# Tuning a minibinder against a Veillonella DUF1292 domain-containing protein

The target is a DUF1292 domain-containing protein from Veillonella, possibly one domain of it.

Target sequence: MATDAILDFYDALDFEIIDFDGYDTLFVELLDDGTYATVSDDDGHMPDTLDTPIVFNVYDDTDSFQWSVSLNDSHQLQALLEEHTSTEDFLNALQMIRTENIENYQ

Starting binder: SKKEEIEILKNKFLEVLEKIKGKKLSDKETIRLAATLAAIYKNFRKEGYKKVSKKKAFQILQYYAEKEGVKGNFDLLHKLFLKFVKQ

Co-folded model of the target and the binder:
């Protein structure tokens, strides 16, 4: 139902489901050096709907947290991935959103 | 408003972060920083400010620590901040 829609949406974006600290977590590899990301809601769980706010979390190859950015919903993430086909451009777009979220109080 | 709450919290974090501008923190100093910033966030919540989640609060503090040139173990800071705000 809602879970199936979430899984289909993220599978189409090349996310995998992994066990992360005992929770099913949306996971994607970002760079060849082992940098990866997870996606969750504000409580660290799988988003219940595609319209709920999400957090994009970046980790290095030693599972060390690097930074995170909040997005309005899963649709915003999809749009960013579709607009920026290189990982570098995508990550730069996320850094711009991160800056705007903080400096422009969004 | 959420904008006002972010500005208030940002300024409270900056009062601490400006004092350690450019410093490379040991793990001990990182633990102390996490406790201080978590106490600030908990008091912010007690004052009735509820529009900034703990995860958003960490995004704010990390951003400004980076801008102030603070170096250190941000993974440790992240884990301990989130742990300490629960207490």
């Amino acid at each position: 139902m809602a879970t199936d829609a979430i899984l289909d949406f993220y599978d189409a974006l090349d996310f995998e489901i992994i066990d992360f600290d005992g929770y099913d977590t949306l996971f994607v590899e970002l760079l060849d050096d082992g940098t990866y990301a997870t996606v969750s809601d504000d409580d660290g769980h799988m988003p219940d709907t595609l319209d709920t706010p999400i957090v994009f979390n970046v980790y290095d190859d030693t599972d060390s947290f690097q930074w995170s950015v909040s997005l309005n919903d899963s649709h915003q993430l999809q749009a960013l991935l579709e607009e920026h086909t290189s990982t570098e451009d995508f990550l730069n777009a996320l850094q711009m959103i991160r800056t705007e979220n903080i400096e422009n109080y969004q | 408003s959420k904008k006002e709450e972010i500005e208030i919290l940002k300024n409270k974090f900056l009062e601490v972060l400006e004092k350690i501008k450019g410093k490379k923190l040991s793990d001990k100093e990182t633990i102390r920083l996490a406790a201080t910033l978590a106490a600030i966030y908990k008091n912010f919540r007690k004052e009735g400010y509820k529009k900034v989640s703990k995860k958003k609060a960490f995004q704010i503090l990390q951003y400004y620590a980076e801008k102030e040139g603070v170096k250190g173990n941000f993974d440790l800071l992240h884990k301990l901040f989130l742990k300490f705000v629960k207490q």

All structures and binding effects described here are computed predictions rather than measurements.

## 1. Y64W

Y64W, in binder helix 3, scores above the starting design and becomes the running best. Both rings rest against target I102, and the larger indole plausibly covers that hydrophobic side chain better. Binder I6 and K10 also gain packing against target Q106 and Y105, respectively. The improvement comes even though binder E7 loses its hydrogen bond to target Y105, and binder K67 its salt bridge to target E103.

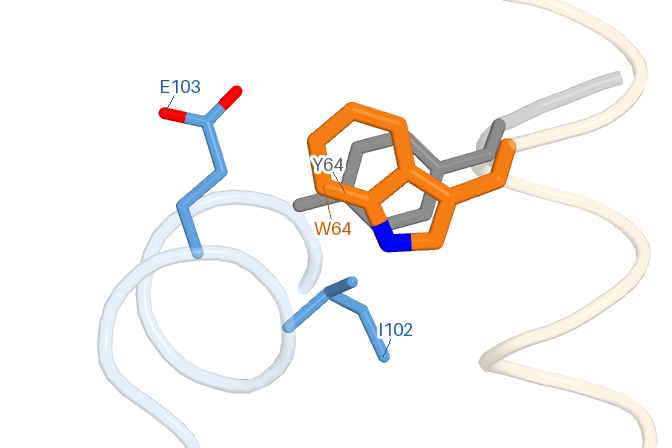
Y64W beside target I102 and E103, with the old side chain gray, the new one orange and target residues blue. The close-ups each come from a single predicted structure, whose polar contacts are dashed; the discussion ignores those that don't recur across predictions.

## 2. D75S

In helix 4, D75S scores about level with the running best and is not kept. Serine gives up aspartate's packing against target F65, but still touches target S64 and hydrogen-bonds to the F65 backbone. This loop apparently does not need a charged partner.

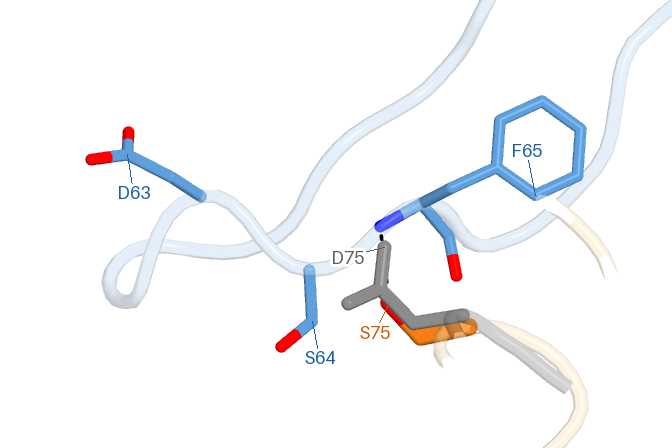
D75S next to target D63, S64 and F65.

## 3. K3Q

The helix 1 substitution K3Q scores far below the running best. Glutamine keeps lysine's contact with target Y105 and adds a hydrogen bond to its backbone. However, binder I6 and K56 let go of target Q106, and binder K10 stops packing against Y105. A looser hold on the target's C-terminal tail may outweigh the new bond.

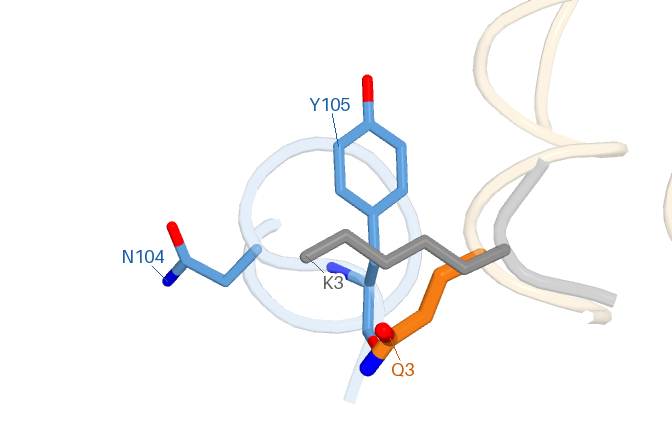
K3Q with target N104 and Y105.

## 4. Y63H

Y63H, in helix 3, scores far below the running best. Tyrosine lies across T99, I102 and E103 of a target helix and hydrogen-bonds to E103. Histidine preserves all of this except the T99 contact, suggesting that the larger ring's coverage matters. Binder I6 also loses target Q106, and a restored salt bridge from binder K67 to E103 does not compensate.

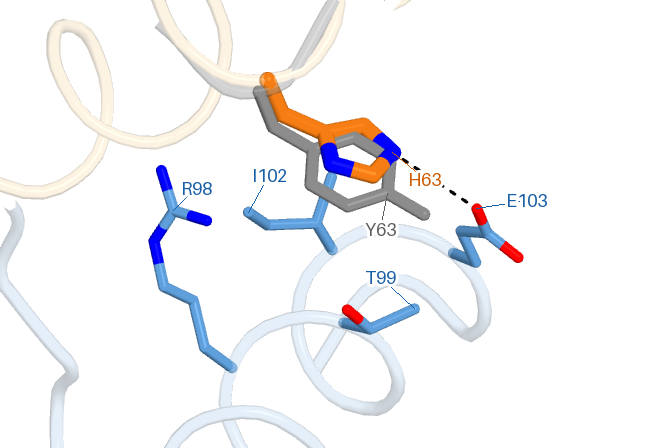
Y63H facing target R98, T99, I102 and E103.

## 5. E7D

With E7D in helix 1, the mutant scores far below the running best. Glutamate leans against target Y105, which aspartate, one methylene shorter, hardly reaches. Binder K10 loses its hold on Y105 too, and binder I6 parts from target Q106. Since the charge is unchanged, reach or aspartate's poorer helix propensity is the likelier cause.

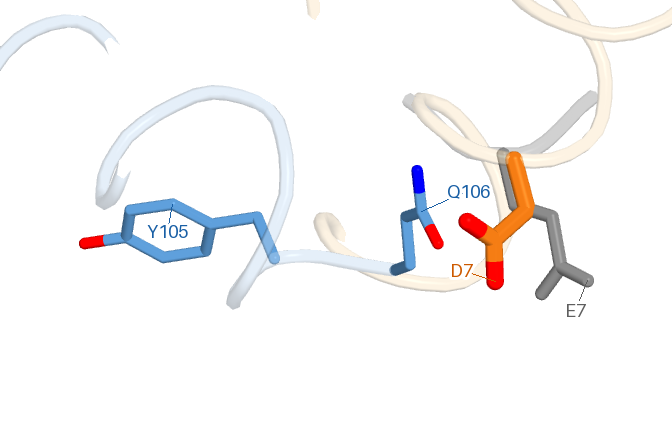
E7D near target Y105 and Q106.

## 6. Q59D

Q59D, in helix 3, also scores far below the running best. Glutamine lies along target strand residues S68 and V69 and hydrogen-bonds to S70. The mutant cannot be placed reliably on the target, so its contacts are unknown. Possibly a short carboxylate, unable to donate hydrogen bonds, suits this strand poorly.

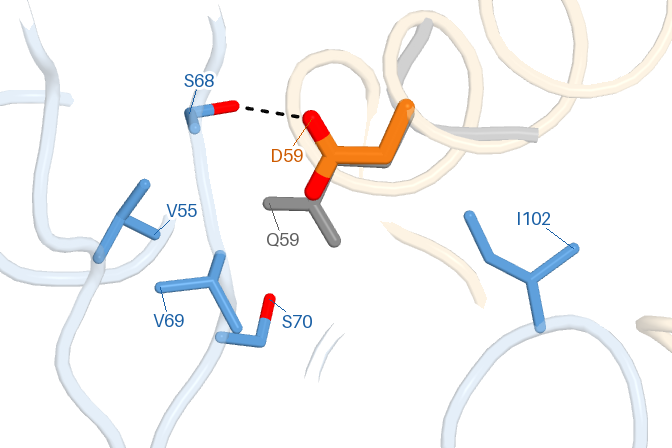
Q59D among target V55, S68, V69, S70 and I102.

## 7. K10W

The K10W mutant, altered in helix 1, scores below the running best. Lysine both touches target Y105 and hydrogen-bonds to it, whereas tryptophan only touches it. The extra aromatic surface seems not to repay the lost bond.

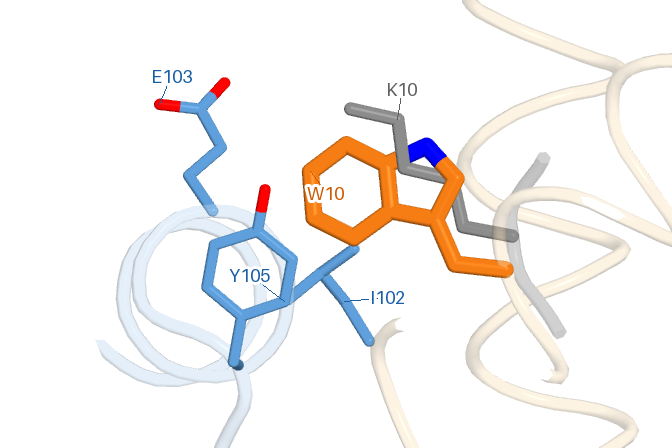
K10W alongside target I102, E103 and Y105.

## 8. K56N

K56N, in helix 3, scores below the running best. Lysine hydrogen-bonds to the backbone of target Q106, while the shorter asparagine bonds to target S70 instead. Binder I6, E7 and K10 each lose an interaction with the target's tail, so lysine may help hold that segment in place.

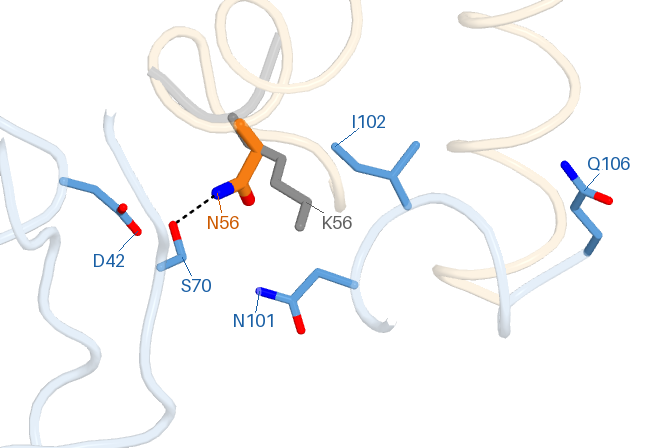
K56N with target residues including S70 and Q106.

## 9. H78R

The helix 4 substitution H78R scores far below the running best. Histidine sits against target F65, but the arginine mutant yields no trustworthy model of the complex. A compact ring may suit that phenylalanine better than a long charged chain, though no new contacts are available to check this.

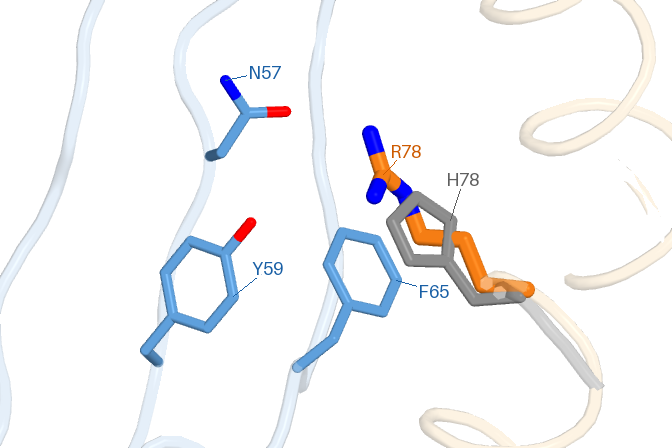
H78R laid onto the earlier design's pose, near target N57, Y59 and F65.

## 10. K3N

Back in helix 1, K3N scores below the running best. Asparagine still touches target Y105, yet binder I6, K10 and K56 lose the same tail interactions as with K3Q. In this background, the cost of replacing lysine appears to be indirect.

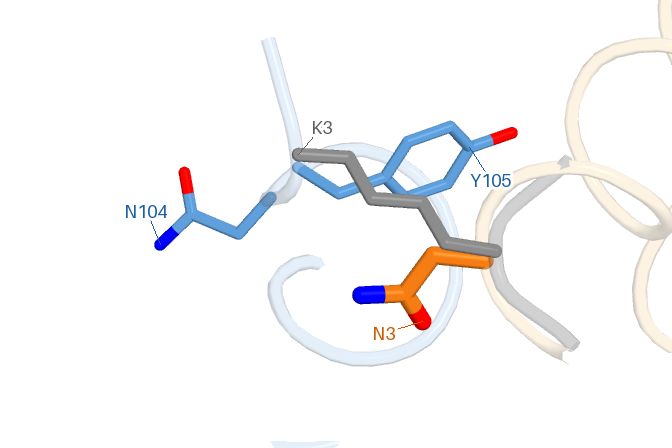
K3N beside target N104 and Y105.

## 11. K55E

K55E, in helix 3, scores above the running best and is carried forward with Y64W. Glutamate retains lysine's contact with target D42 and adds one with target V55, while binder Q59 gains a hydrogen bond to the backbone of target S70. Charge alone would argue against an acid beside D42, so a closer fit against the target's strands is the more plausible explanation.

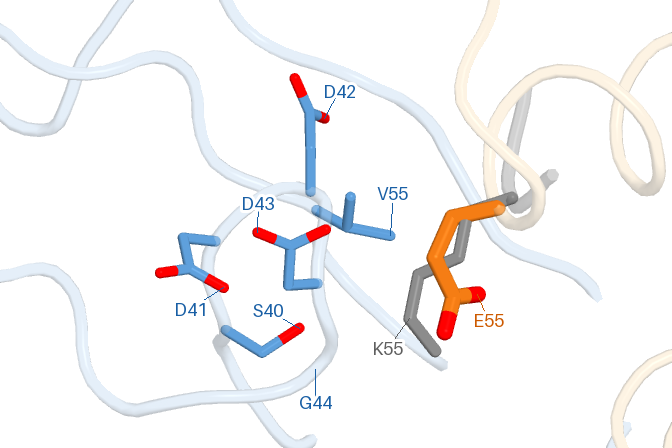
K55E near target D41, D42, D43 and V55.

## 12. I6L

I6L, in helix 1, scores above the running best, which now becomes I6L/K55E/Y64W. Leucine touches target Y105 and Q106 just as isoleucine does, so the contacts do not explain the gain. Its different shape or greater helix propensity could contribute.

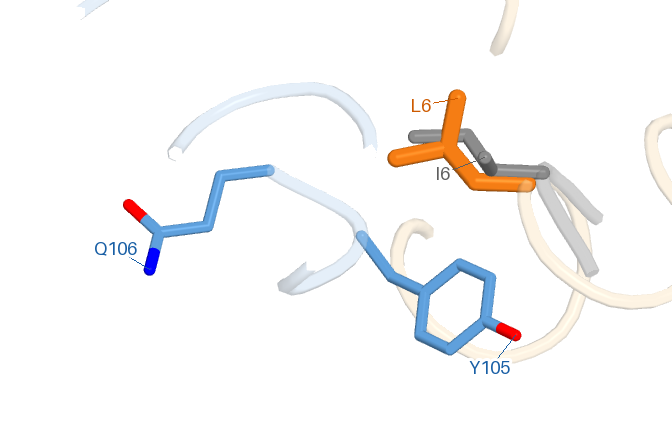
I6L against target Y105 and Q106.

## 13. D75S

On this updated background, D75S again scores roughly even with the running best, and aspartate stays. This time serine preserves the packing against both target S64 and F65, along with the hydrogen bond to the F65 backbone. Either small polar residue seems adequate.

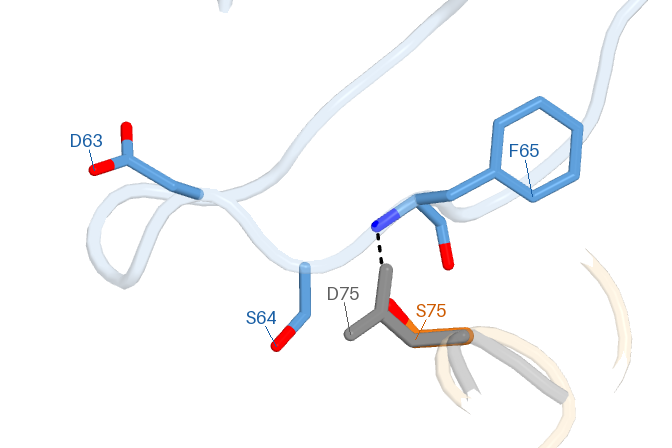
D75S on the updated binder, with target D63, S64 and F65.

## 14. K56E

The K56E mutant scores below the running best. Glutamate cannot donate lysine's hydrogen bond to the backbone of target Q106, and it only grazes target S70. Binder L6 and K10 lose packing against Q106 and Y105 in the target's tail, although binder Q59 gains a hydrogen bond to target S68. As with K56N, a less secure tail is the likely cost.

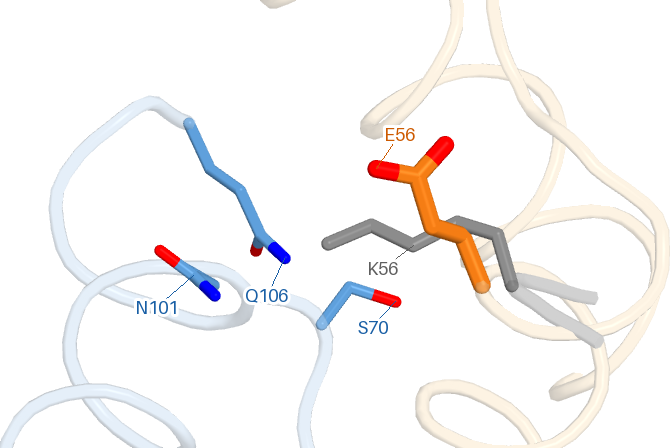
K56E near target S70, N101 and Q106.

## 15. Y63M

Y63M scores far below the running best. Methionine keeps target T99 and I102 and reaches R98, but loses tyrosine's packing and hydrogen bond with E103. A new contact between binder Q62 and target W67 does not rescue it, nor does a salt bridge from binder K67 to target E103. Taken with Y63H, this suggests that tyrosine is valuable for spanning T99 and E103 at once.

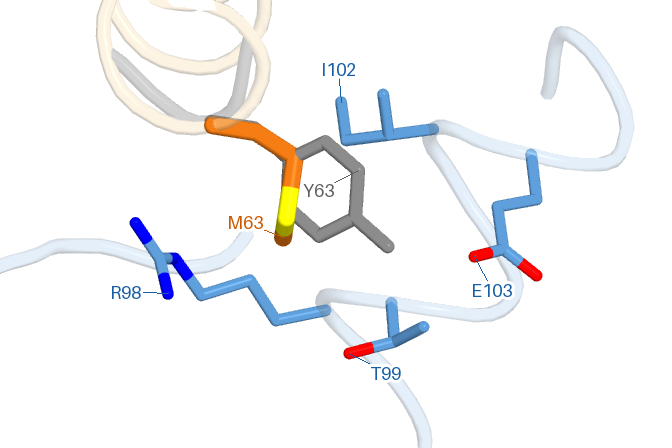
Y63M across target R98, T99, I102 and E103.

## 16. K3Q

Repeated with I6L and K55E present, K3Q scores on a par with the running best and is not adopted. Glutamine touches target Y105 as lysine does, and now the other tail contacts survive. The earlier penalty therefore seems to depend on the background, though neither intervening substitution can be singled out.

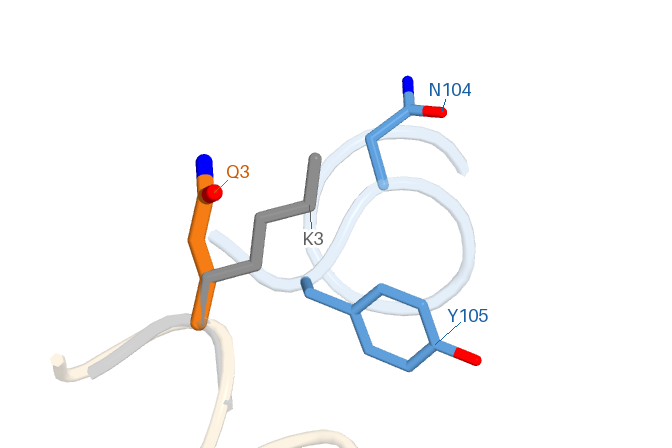
K3Q on the updated binder, beside target N104 and Y105.

## 17. K71E

K71E, in a binder loop, scores about the same as the running best and is left out. Neither side chain makes a lasting contact with the target, which probably explains why reversing the charge matters so little.

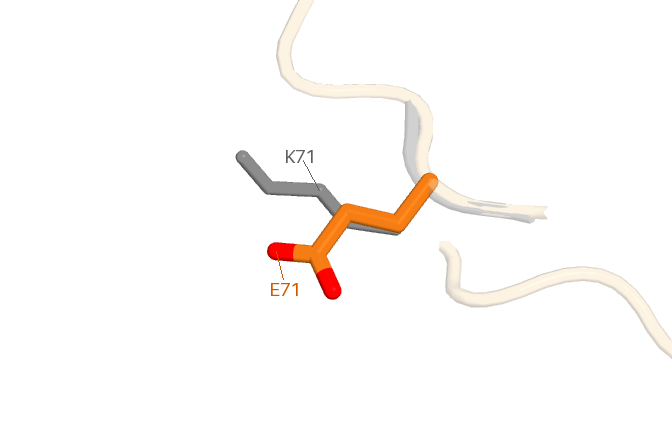
K71E, with no target residue close enough to be drawn.

## The final design and what the predictions favor

The overall best is I6L/K55E/Y64W, which scores far above the starting design and has a confidently predicted interface.

Final binder: SKKEELEILKNKFLEVLEKIKGKKLSDKETIRLAATLAAIYKNFRKEGYKKVSKEKAFQILQYWAEKEGVKGNFDLLHKLFLKFVKQ

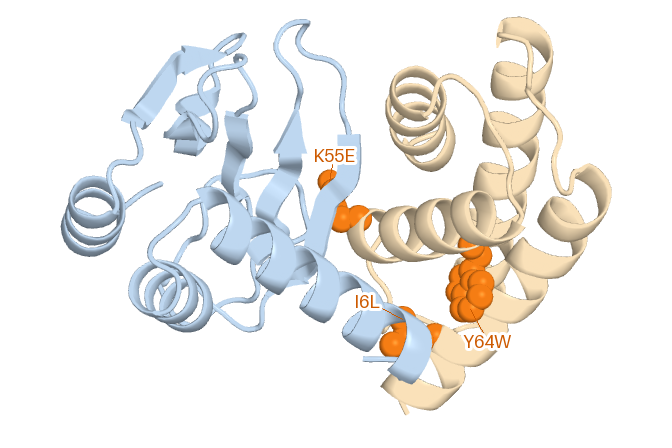
The final complex, with the target pale blue, the binder pale orange and the I6L/K55E/Y64W side chains as orange spheres.

The predictions favor large aromatics against the target helix: binder Y63 spanning target T99 to E103, and binder W64 on target I102. Along the target strands, they favor glutamine at binder position 59, bonded to target S70, and glutamate over lysine at 55. At the target's S64–F65 loop, they favor histidine at binder position 78 and accept aspartate or serine at 75. Binder S53, K54, F58, Q62 and E66 also make contacts, but their preferences are untested.

The target's tail, Y105 and Q106, appears to need several binder residues working together: leucine at 6, glutamate's reach at 7, and hydrogen-bonding lysines at 10 and 56. Lysine is the safest choice at binder position 3, where glutamine is tolerated only in the later background.

The predictions argue against shortening binder E7 or Q59 to aspartate, replacing Y63 with histidine or methionine, putting arginine at 78, or sacrificing the hydrogen bonds of K10 and K56. Judge each substitution by the whole interface, since a new bond in one place often comes with losses in another.